An isoleucine sits on a helical surface of our target, a putative adenylate kinase, a greasy side chain with glutamates for neighbors. Facing it is our binder, a nanobody of 117 residues.

Here is the target: MTGIRIAVTGTPGVGKTTFCERFKWSKISVQELAEQHGCIDEVDEDGVAPIDVDALSQEINWPEGDYWLIDGHLSHLLPVDAAIVIRCKPSALQRRLESRGYSAQKINENVECELIGSIVAECLDLPFLELDSADGLESMIASAEAWITDGFKPQRPSEPIDWIHEIHGED

And here is the starting binder: EVQLVESGGGLVQPGRSLTLSCAASGSITDKNVMGWYRQAPGKQRELVAAIAERRPAYADSVKGRFTISRDNAKNSIYLQMNSLRPEDTALYYCARLTVRNGISIYWGQGTQVTVSS

Predicted starting complex, target first:
């Protein structure tokens, strides 16, 4: 039955799917899992049907195979073995989300979520790795491969990303 | 559904201290990211301090003067504001950020802090 399931998570817009496509493991999105398990809630103001991640976590039936990446900003809330958290400088994230036509409210919510590290805070019960999207895809893949090969060690980032301090020193 | 109620604002002289409180109607845990934001007239709302699991973060403008804390048993967070300056004058908001069922920020109604001679 059991294999390794790694959440690839991060604020919408940070490049999770592109990372998963390059990593060479099988992948499935949280959206796909939620659809397969009927764990989609009522459509919200932006026309998005939210995922009931608590129901999904209870009902989930993992795909067969030894190694899977679980793609999505809610993936770390599922019963996974470890998480890769992709981070994106808030100013760059804002520009990405604007180009995708998100509402001003949704952009603000996502950018503030990234600024204060909300997703990282939810990963504290898992081994997790932070990857800065500015480092480039090749570097990110190499770091993830090394971390996985080392058995998810270190279990916490050696140099945590802290946008609040970086924003005051960066433009 | 979580509701947030701020209190403790007021008029104070420069150099003095205030403590803001934020009571949440639902349970909060160390995994919930909570924060204080402020908005001065004519300016955008800005982050002041955030707390999750025992690792608070602060905007540079308040670092060393303000301390955020959490009491999960009381479903509350606090902001201790020392060495207040006129530029700290603003409406202060408590916020709870969540990623469950979508990324959302829940705001309180705000408490006014005015720092003036």

That isoleucine is the target's I116. Numbering runs sequentially along each chain, without an antibody scheme. Every structure and binding effect here is a computed estimate, untested by experiment. Each candidate is compared with the baseline, the best design so far. Substitutions are always in the binder, and the residues they touch belong to the target.

We begin in CDR1 with V33I, where the valine rests against I116 and S118. After this substitution, the binder is predicted to hold on about as tightly as the baseline. Isoleucine also reaches A121, but the binder's D60 loses a backbone hydrogen bond to the target's H168, so the changes may cancel.

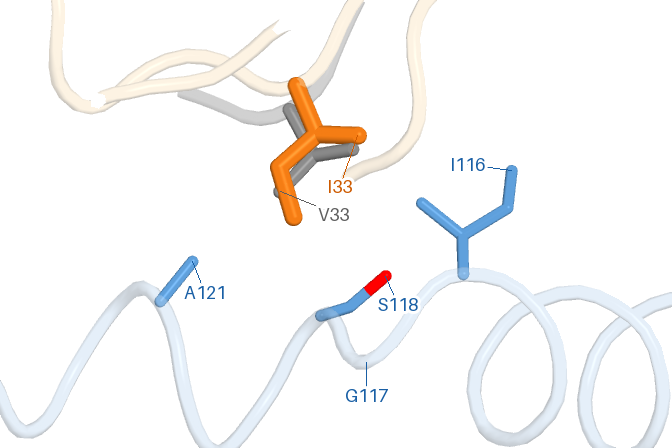
V33I is shown with the old side chain gray, the new one orange, and target residues I116, S118 and A121 blue. Each close-up shows one of several predicted models, with close polar atoms joined by dashes; only those that persist from model to model count as bonds in the text.

Next, in CDR3, come L97H and I103L. L97 touches E112 and I116, while I103 nestles among P12, H73, E109, N110 and C113. Basically, the pair leaves predicted binding where it is. H97 adds C113, L103 trades H73 and E109 for T11 and I119, and some contacts elsewhere disappear, which suggests an even exchange.

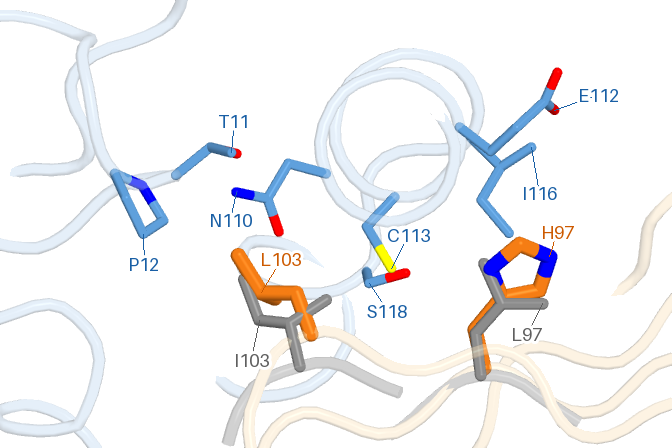
L97H and I103L appear with target residues T11, P12, C113 and I116.

V33Y puts an aromatic ring where valine meets I116 and S118. Once it is made, the expected grip is about the same as the baseline's. Tyrosine hydrogen-bonds to the I116 backbone and touches G117, perhaps offset by contacts lost at the binder's A50 and D60.

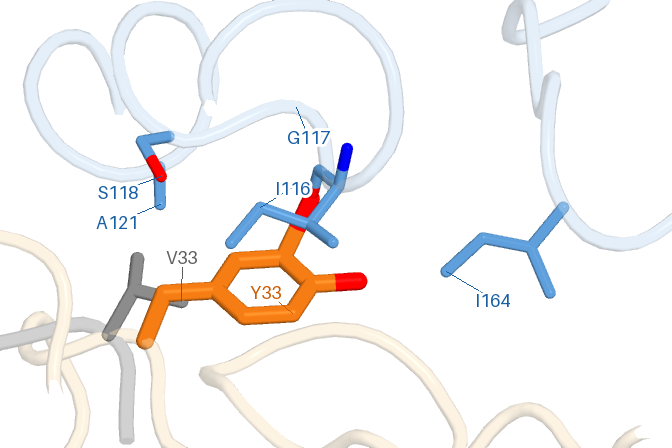
V33Y is drawn beside target residues I116, G117 and S118.

Now take L97W, R100L and I103D together. L97 lies against E112 and I116, R100 forms a salt bridge with D54, and I103 occupies its niche by P12. In the prediction, the trio appears detrimental to binding. No reliable arrangement emerges, so the missing positive charge and an acid near E109 are only suspects.

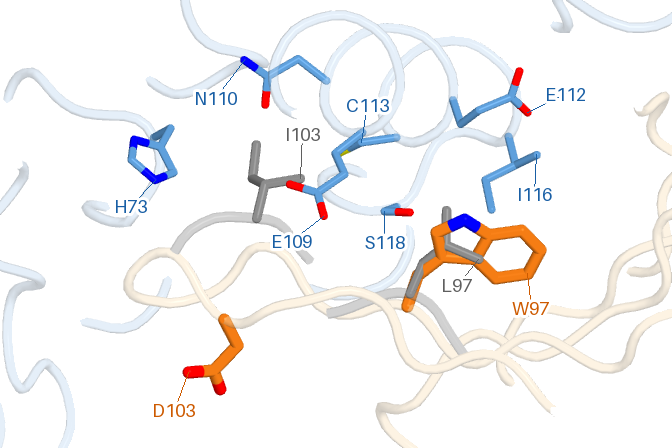
L97W and I103D are overlaid on the earlier pose, near target residues E109, C113 and I116.

I105H replaces a CDR3 isoleucine that lies along E109 and E112. Taken alone, this candidate is predicted to bind far less tightly than the baseline. Its contacts are uncertain, but histidine may fit the carbon stems of those glutamates less well than isoleucine does.

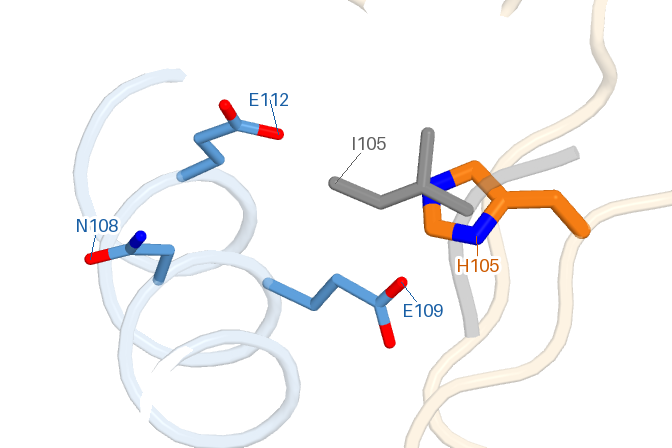
I105H is shown with target residues N108, E109 and E112.

I105N offers the same glutamates a small amide. Swapped into the baseline, it impairs computed binding. Again the binder cannot be placed with confidence, though lost nonpolar contact would explain both results.

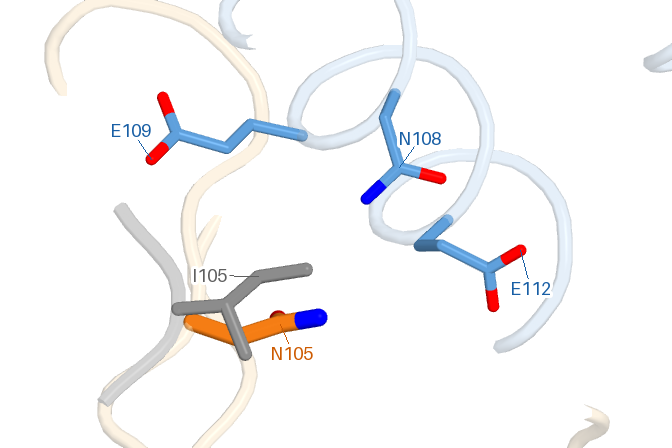
I105N is overlaid on the earlier pose, beside target residues N108, E109 and E112.

Another candidate combines V99R, at a valine touching E122, with I105T, beside E109 and E112. After both, the modeled hold is far looser than the baseline's. There is no dependable structure to inspect. Threonine fits our suspicion about polarity at 105, but arginine's bulk could also matter.

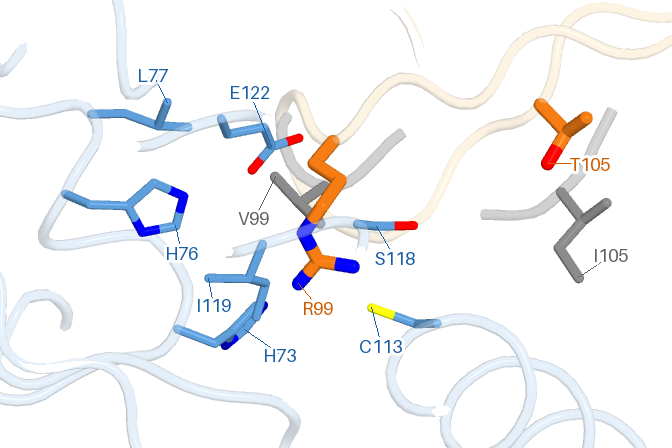
V99R and I105T appear with target residues including H76, I119 and E122.

L97R, V99E and I105N make three hydrophobic positions polar, where they touch I116, E122 and E109, respectively. Together they push predicted binding downward, leaving the geometry unresolved. I105N does that by itself, so we learn little about the two charges.

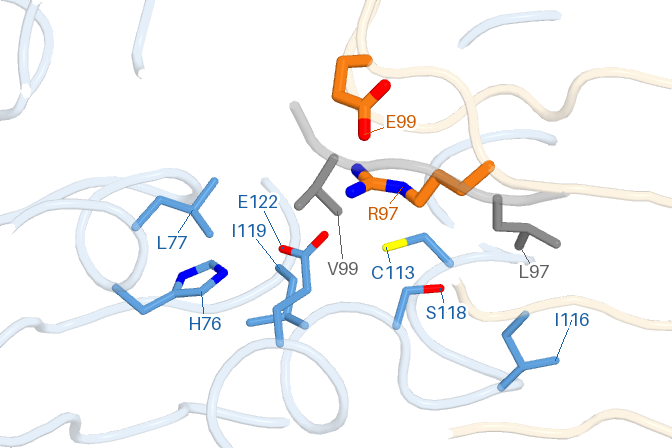
L97R and V99E are overlaid on the earlier pose, near target residues I116, I119 and E122.

Consider N101I, I103R and I105H. N101 only grazes L74 and the stretch from P50 to V53, while both isoleucines lean on the helix carrying E109. With these made, we expect a looser grip than the baseline's. The drop is milder than with I105H alone, but without a trustworthy pose we cannot say why.

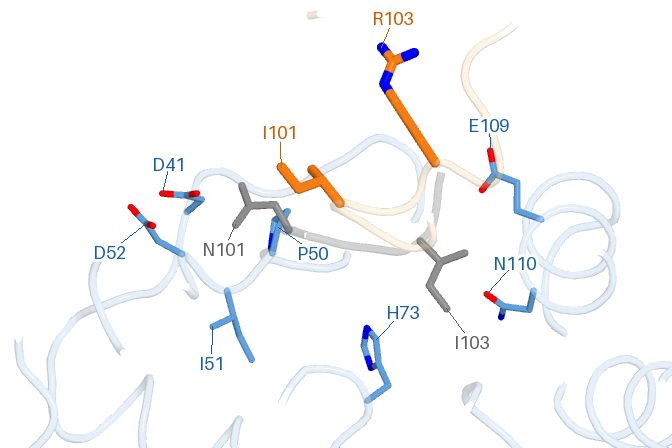
N101I and I103R are overlaid on the earlier pose, near target residues P50, D52, H73 and E109.

Still working from the starting binder, we try V33S, putting a small hydroxyl-bearing side chain where valine touches I116 and S118. It appears strongly beneficial to predicted binding and becomes the baseline. Serine hydrogen-bonds to S118, and the binder's D60 gains a hydrogen bond to the target's H165. Since isoleucine and tyrosine bring no gain, this spot probably suits something both small and polar.

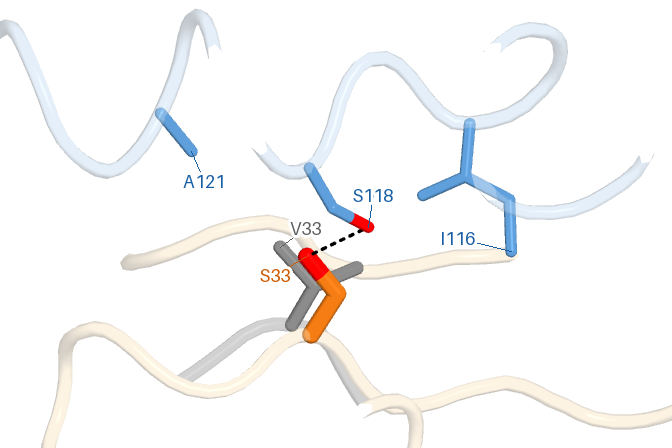
V33S is drawn with target residues I116, S118 and A121.

In CDR2, A52Y enlarges an alanine that hardly reaches I116 and A121. On its own, it is expected to bind less tightly than the new baseline. Tyrosine hydrogen-bonds to the A121 backbone and presses against L124, so the contacts do not explain the loss.

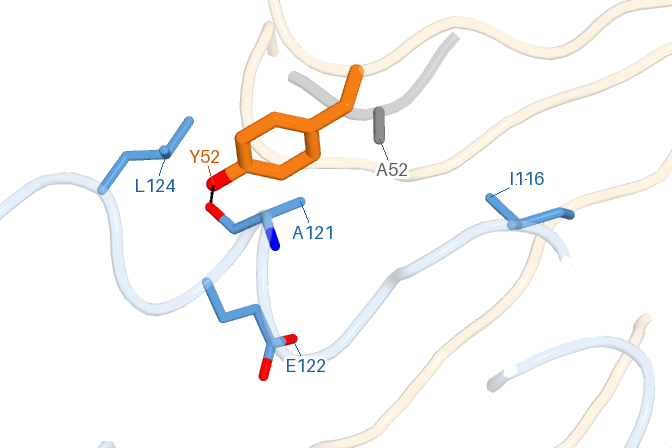
A52Y is shown near target residues A121, E122 and L124.

I103P and I105V alter both isoleucines along E109; in this baseline, I103 also makes a backbone hydrogen bond to K106. Swapping them in impairs modeled binding. Proline lacks that bond and misses H73 and E109, while valine gains a backbone hydrogen bond to E109 but gives up E112. Shorter side chains may cover too little surface.

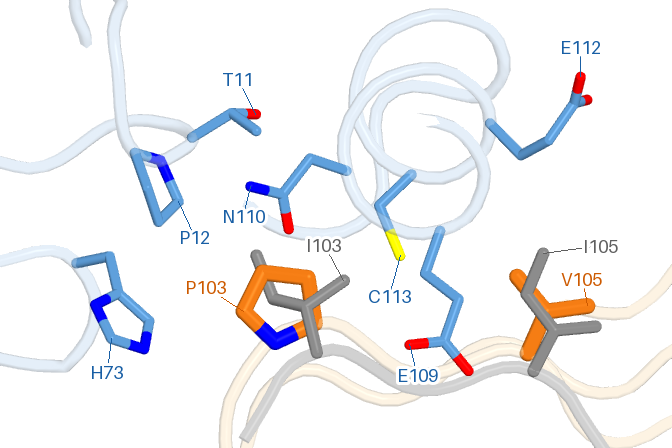
I103P and I105V appear with target residues P12, H73, E109 and E112.

Now combine S33I, L97F and I103P. S33 bonds to S118, L97 touches E112, C113 and I116, and I103 spans its usual niche. Afterward, the predicted hold is far looser than the baseline's. F97 keeps leucine's partners, but I33 has no hydroxyl to bond with and proline again reaches less. Those two are plausible causes, though neither is isolated here.

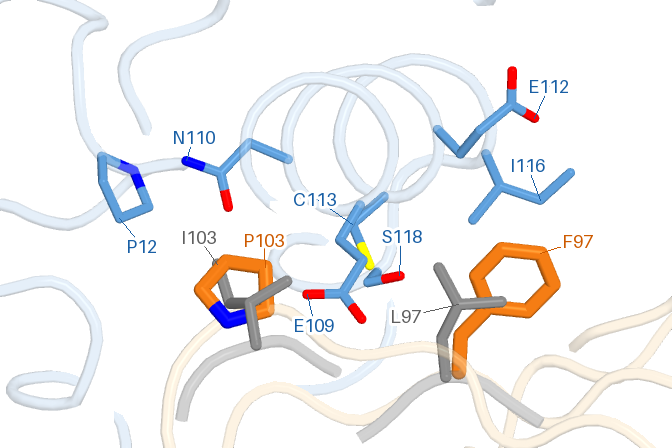
L97F and I103P are drawn with target residues P12, E112, C113 and I116.

E53G removes a CDR2 side chain resting on L124, and S104H replaces a serine that skims E109. Basically, the pair pushes computed binding upward, and both carry forward. Neither new residue makes much contact, but the binder's Y37 now meets the target's I116, and its R55 meets P160. Shedding a negative charge near an acidic target may help.

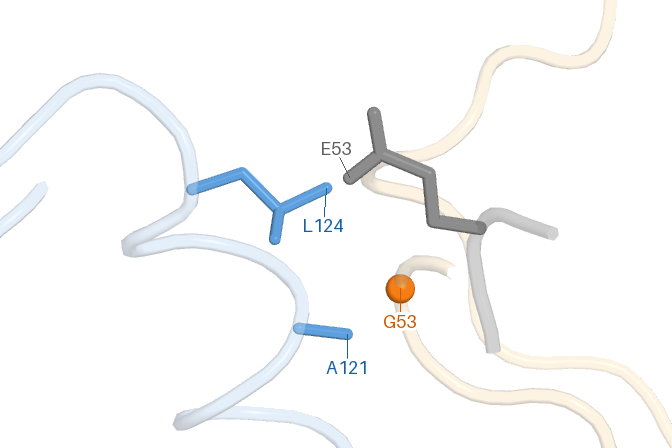
E53G is shown beside target residues A121 and L124.

Then come Y58S, L97F and H104R. Y58 brushes I164 and H165, L97 lies on E112, C113 and I116, and H104 scarcely meets E109. Once these are made, the predicted grip is tighter, so all three join the baseline. Their partners stay the same, while the binder's S33 loses its hydrogen bond and its Y37 leaves I116. Phenylalanine may fill the space better, or arginine may attract E109 from a distance; we cannot apportion the credit.

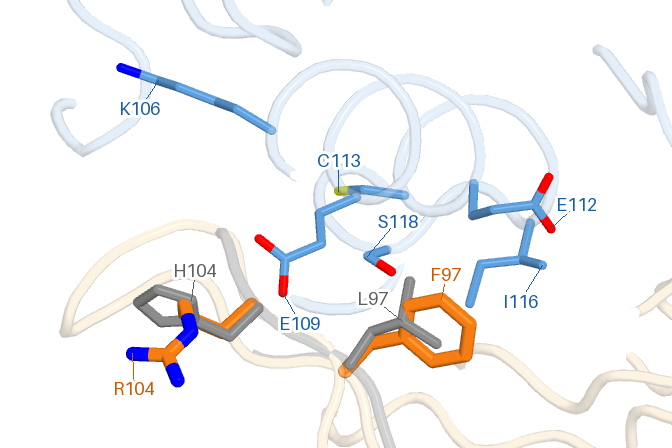
L97F and H104R appear with target residues E109, E112, C113 and I116.

F97L, V99L and I103N change the ring over I116, the valine against I119 and E122, and the isoleucine by P12. The combination appears detrimental to modeled binding. Both leucines keep their predecessors' partners, whereas asparagine hydrogen-bonds to N110 but abandons P12, H73 and E109. The new bond probably fails to repay the lost packing, even with the binder's S33 bonding to S118 again.

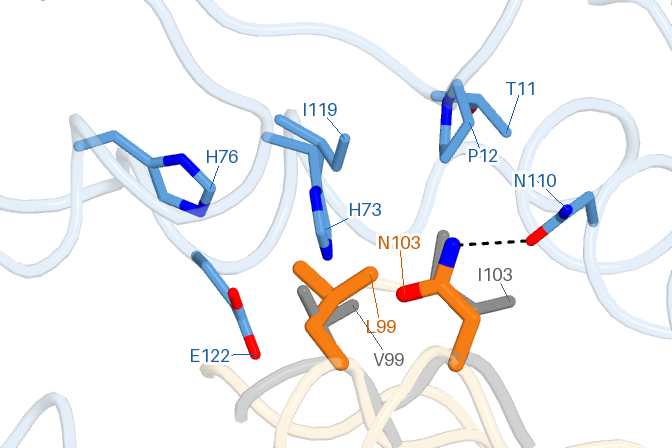
V99L and I103N are drawn with target residues P12, N110, I119 and E122.

A50L enlarges a CDR2 alanine sitting against I116. Taken alone, this candidate is predicted to bind less tightly than the baseline. Leucine reaches I164 as well, but the binder's L47 loses contact with I116, which suggests crowding.

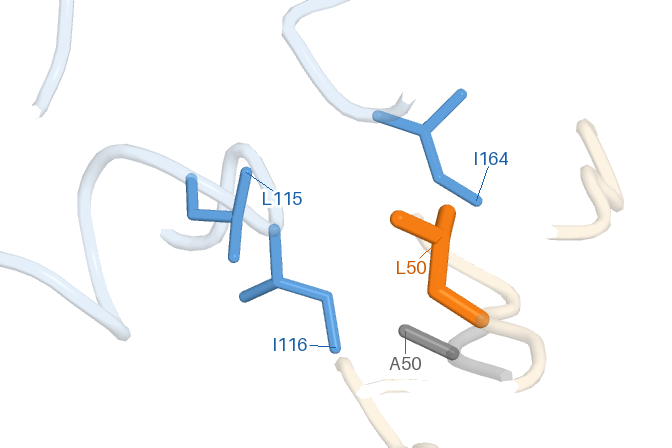
A50L is shown with target residues L115, I116 and I164.

The best design overall therefore carries V33S, E53G, Y58S, L97F and S104R, and its predicted binding is far better than the start's.

Here is its sequence: EVQLVESGGGLVQPGRSLTLSCAASGSITDKNSMGWYRQAPGKQRELVAAIAGRRPASADSVKGRFTISRDNAKNSIYLQMNSLRPEDTALYYCARFTVRNGIRIYWGQGTQVTVSS

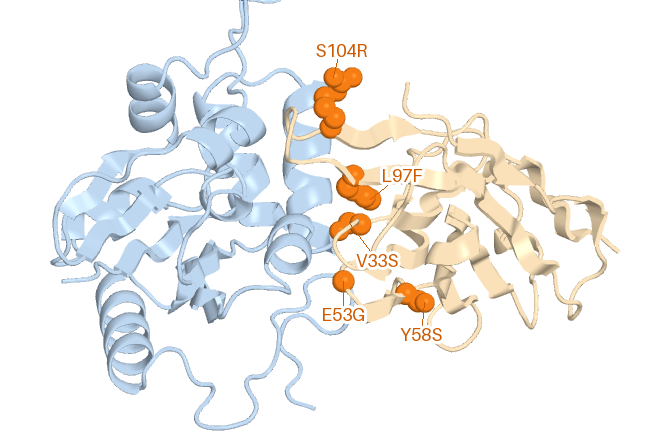
The whole final complex shows the target pale blue, the binder pale orange, and side chains that differ from the start as orange spheres.

So what does this target want? The predictions favor a hydrophobic CDR3 face, with F97 over the target's I116, V99 against I119 and E122, I103 between P12 and C113, and I105 along E109 and E112. The binder's L47 and A50 complete the cover on I116. Around these, the favored design keeps salt bridges from its K31 and R100 to the target's D125 and D54, and hydrogen bonds from its Y37 and D60 to E112 and H165, though none is tested alone.

The clearest single preferences are a small polar serine at 33 and isoleucine at 105. Glycine at 53, serine at 58, phenylalanine at 97 and arginine at 104 have support only in combination. The predictions argue against bulk at 50 and 52, against polar side chains at 105 and, less directly, against proline or polar residues at 103.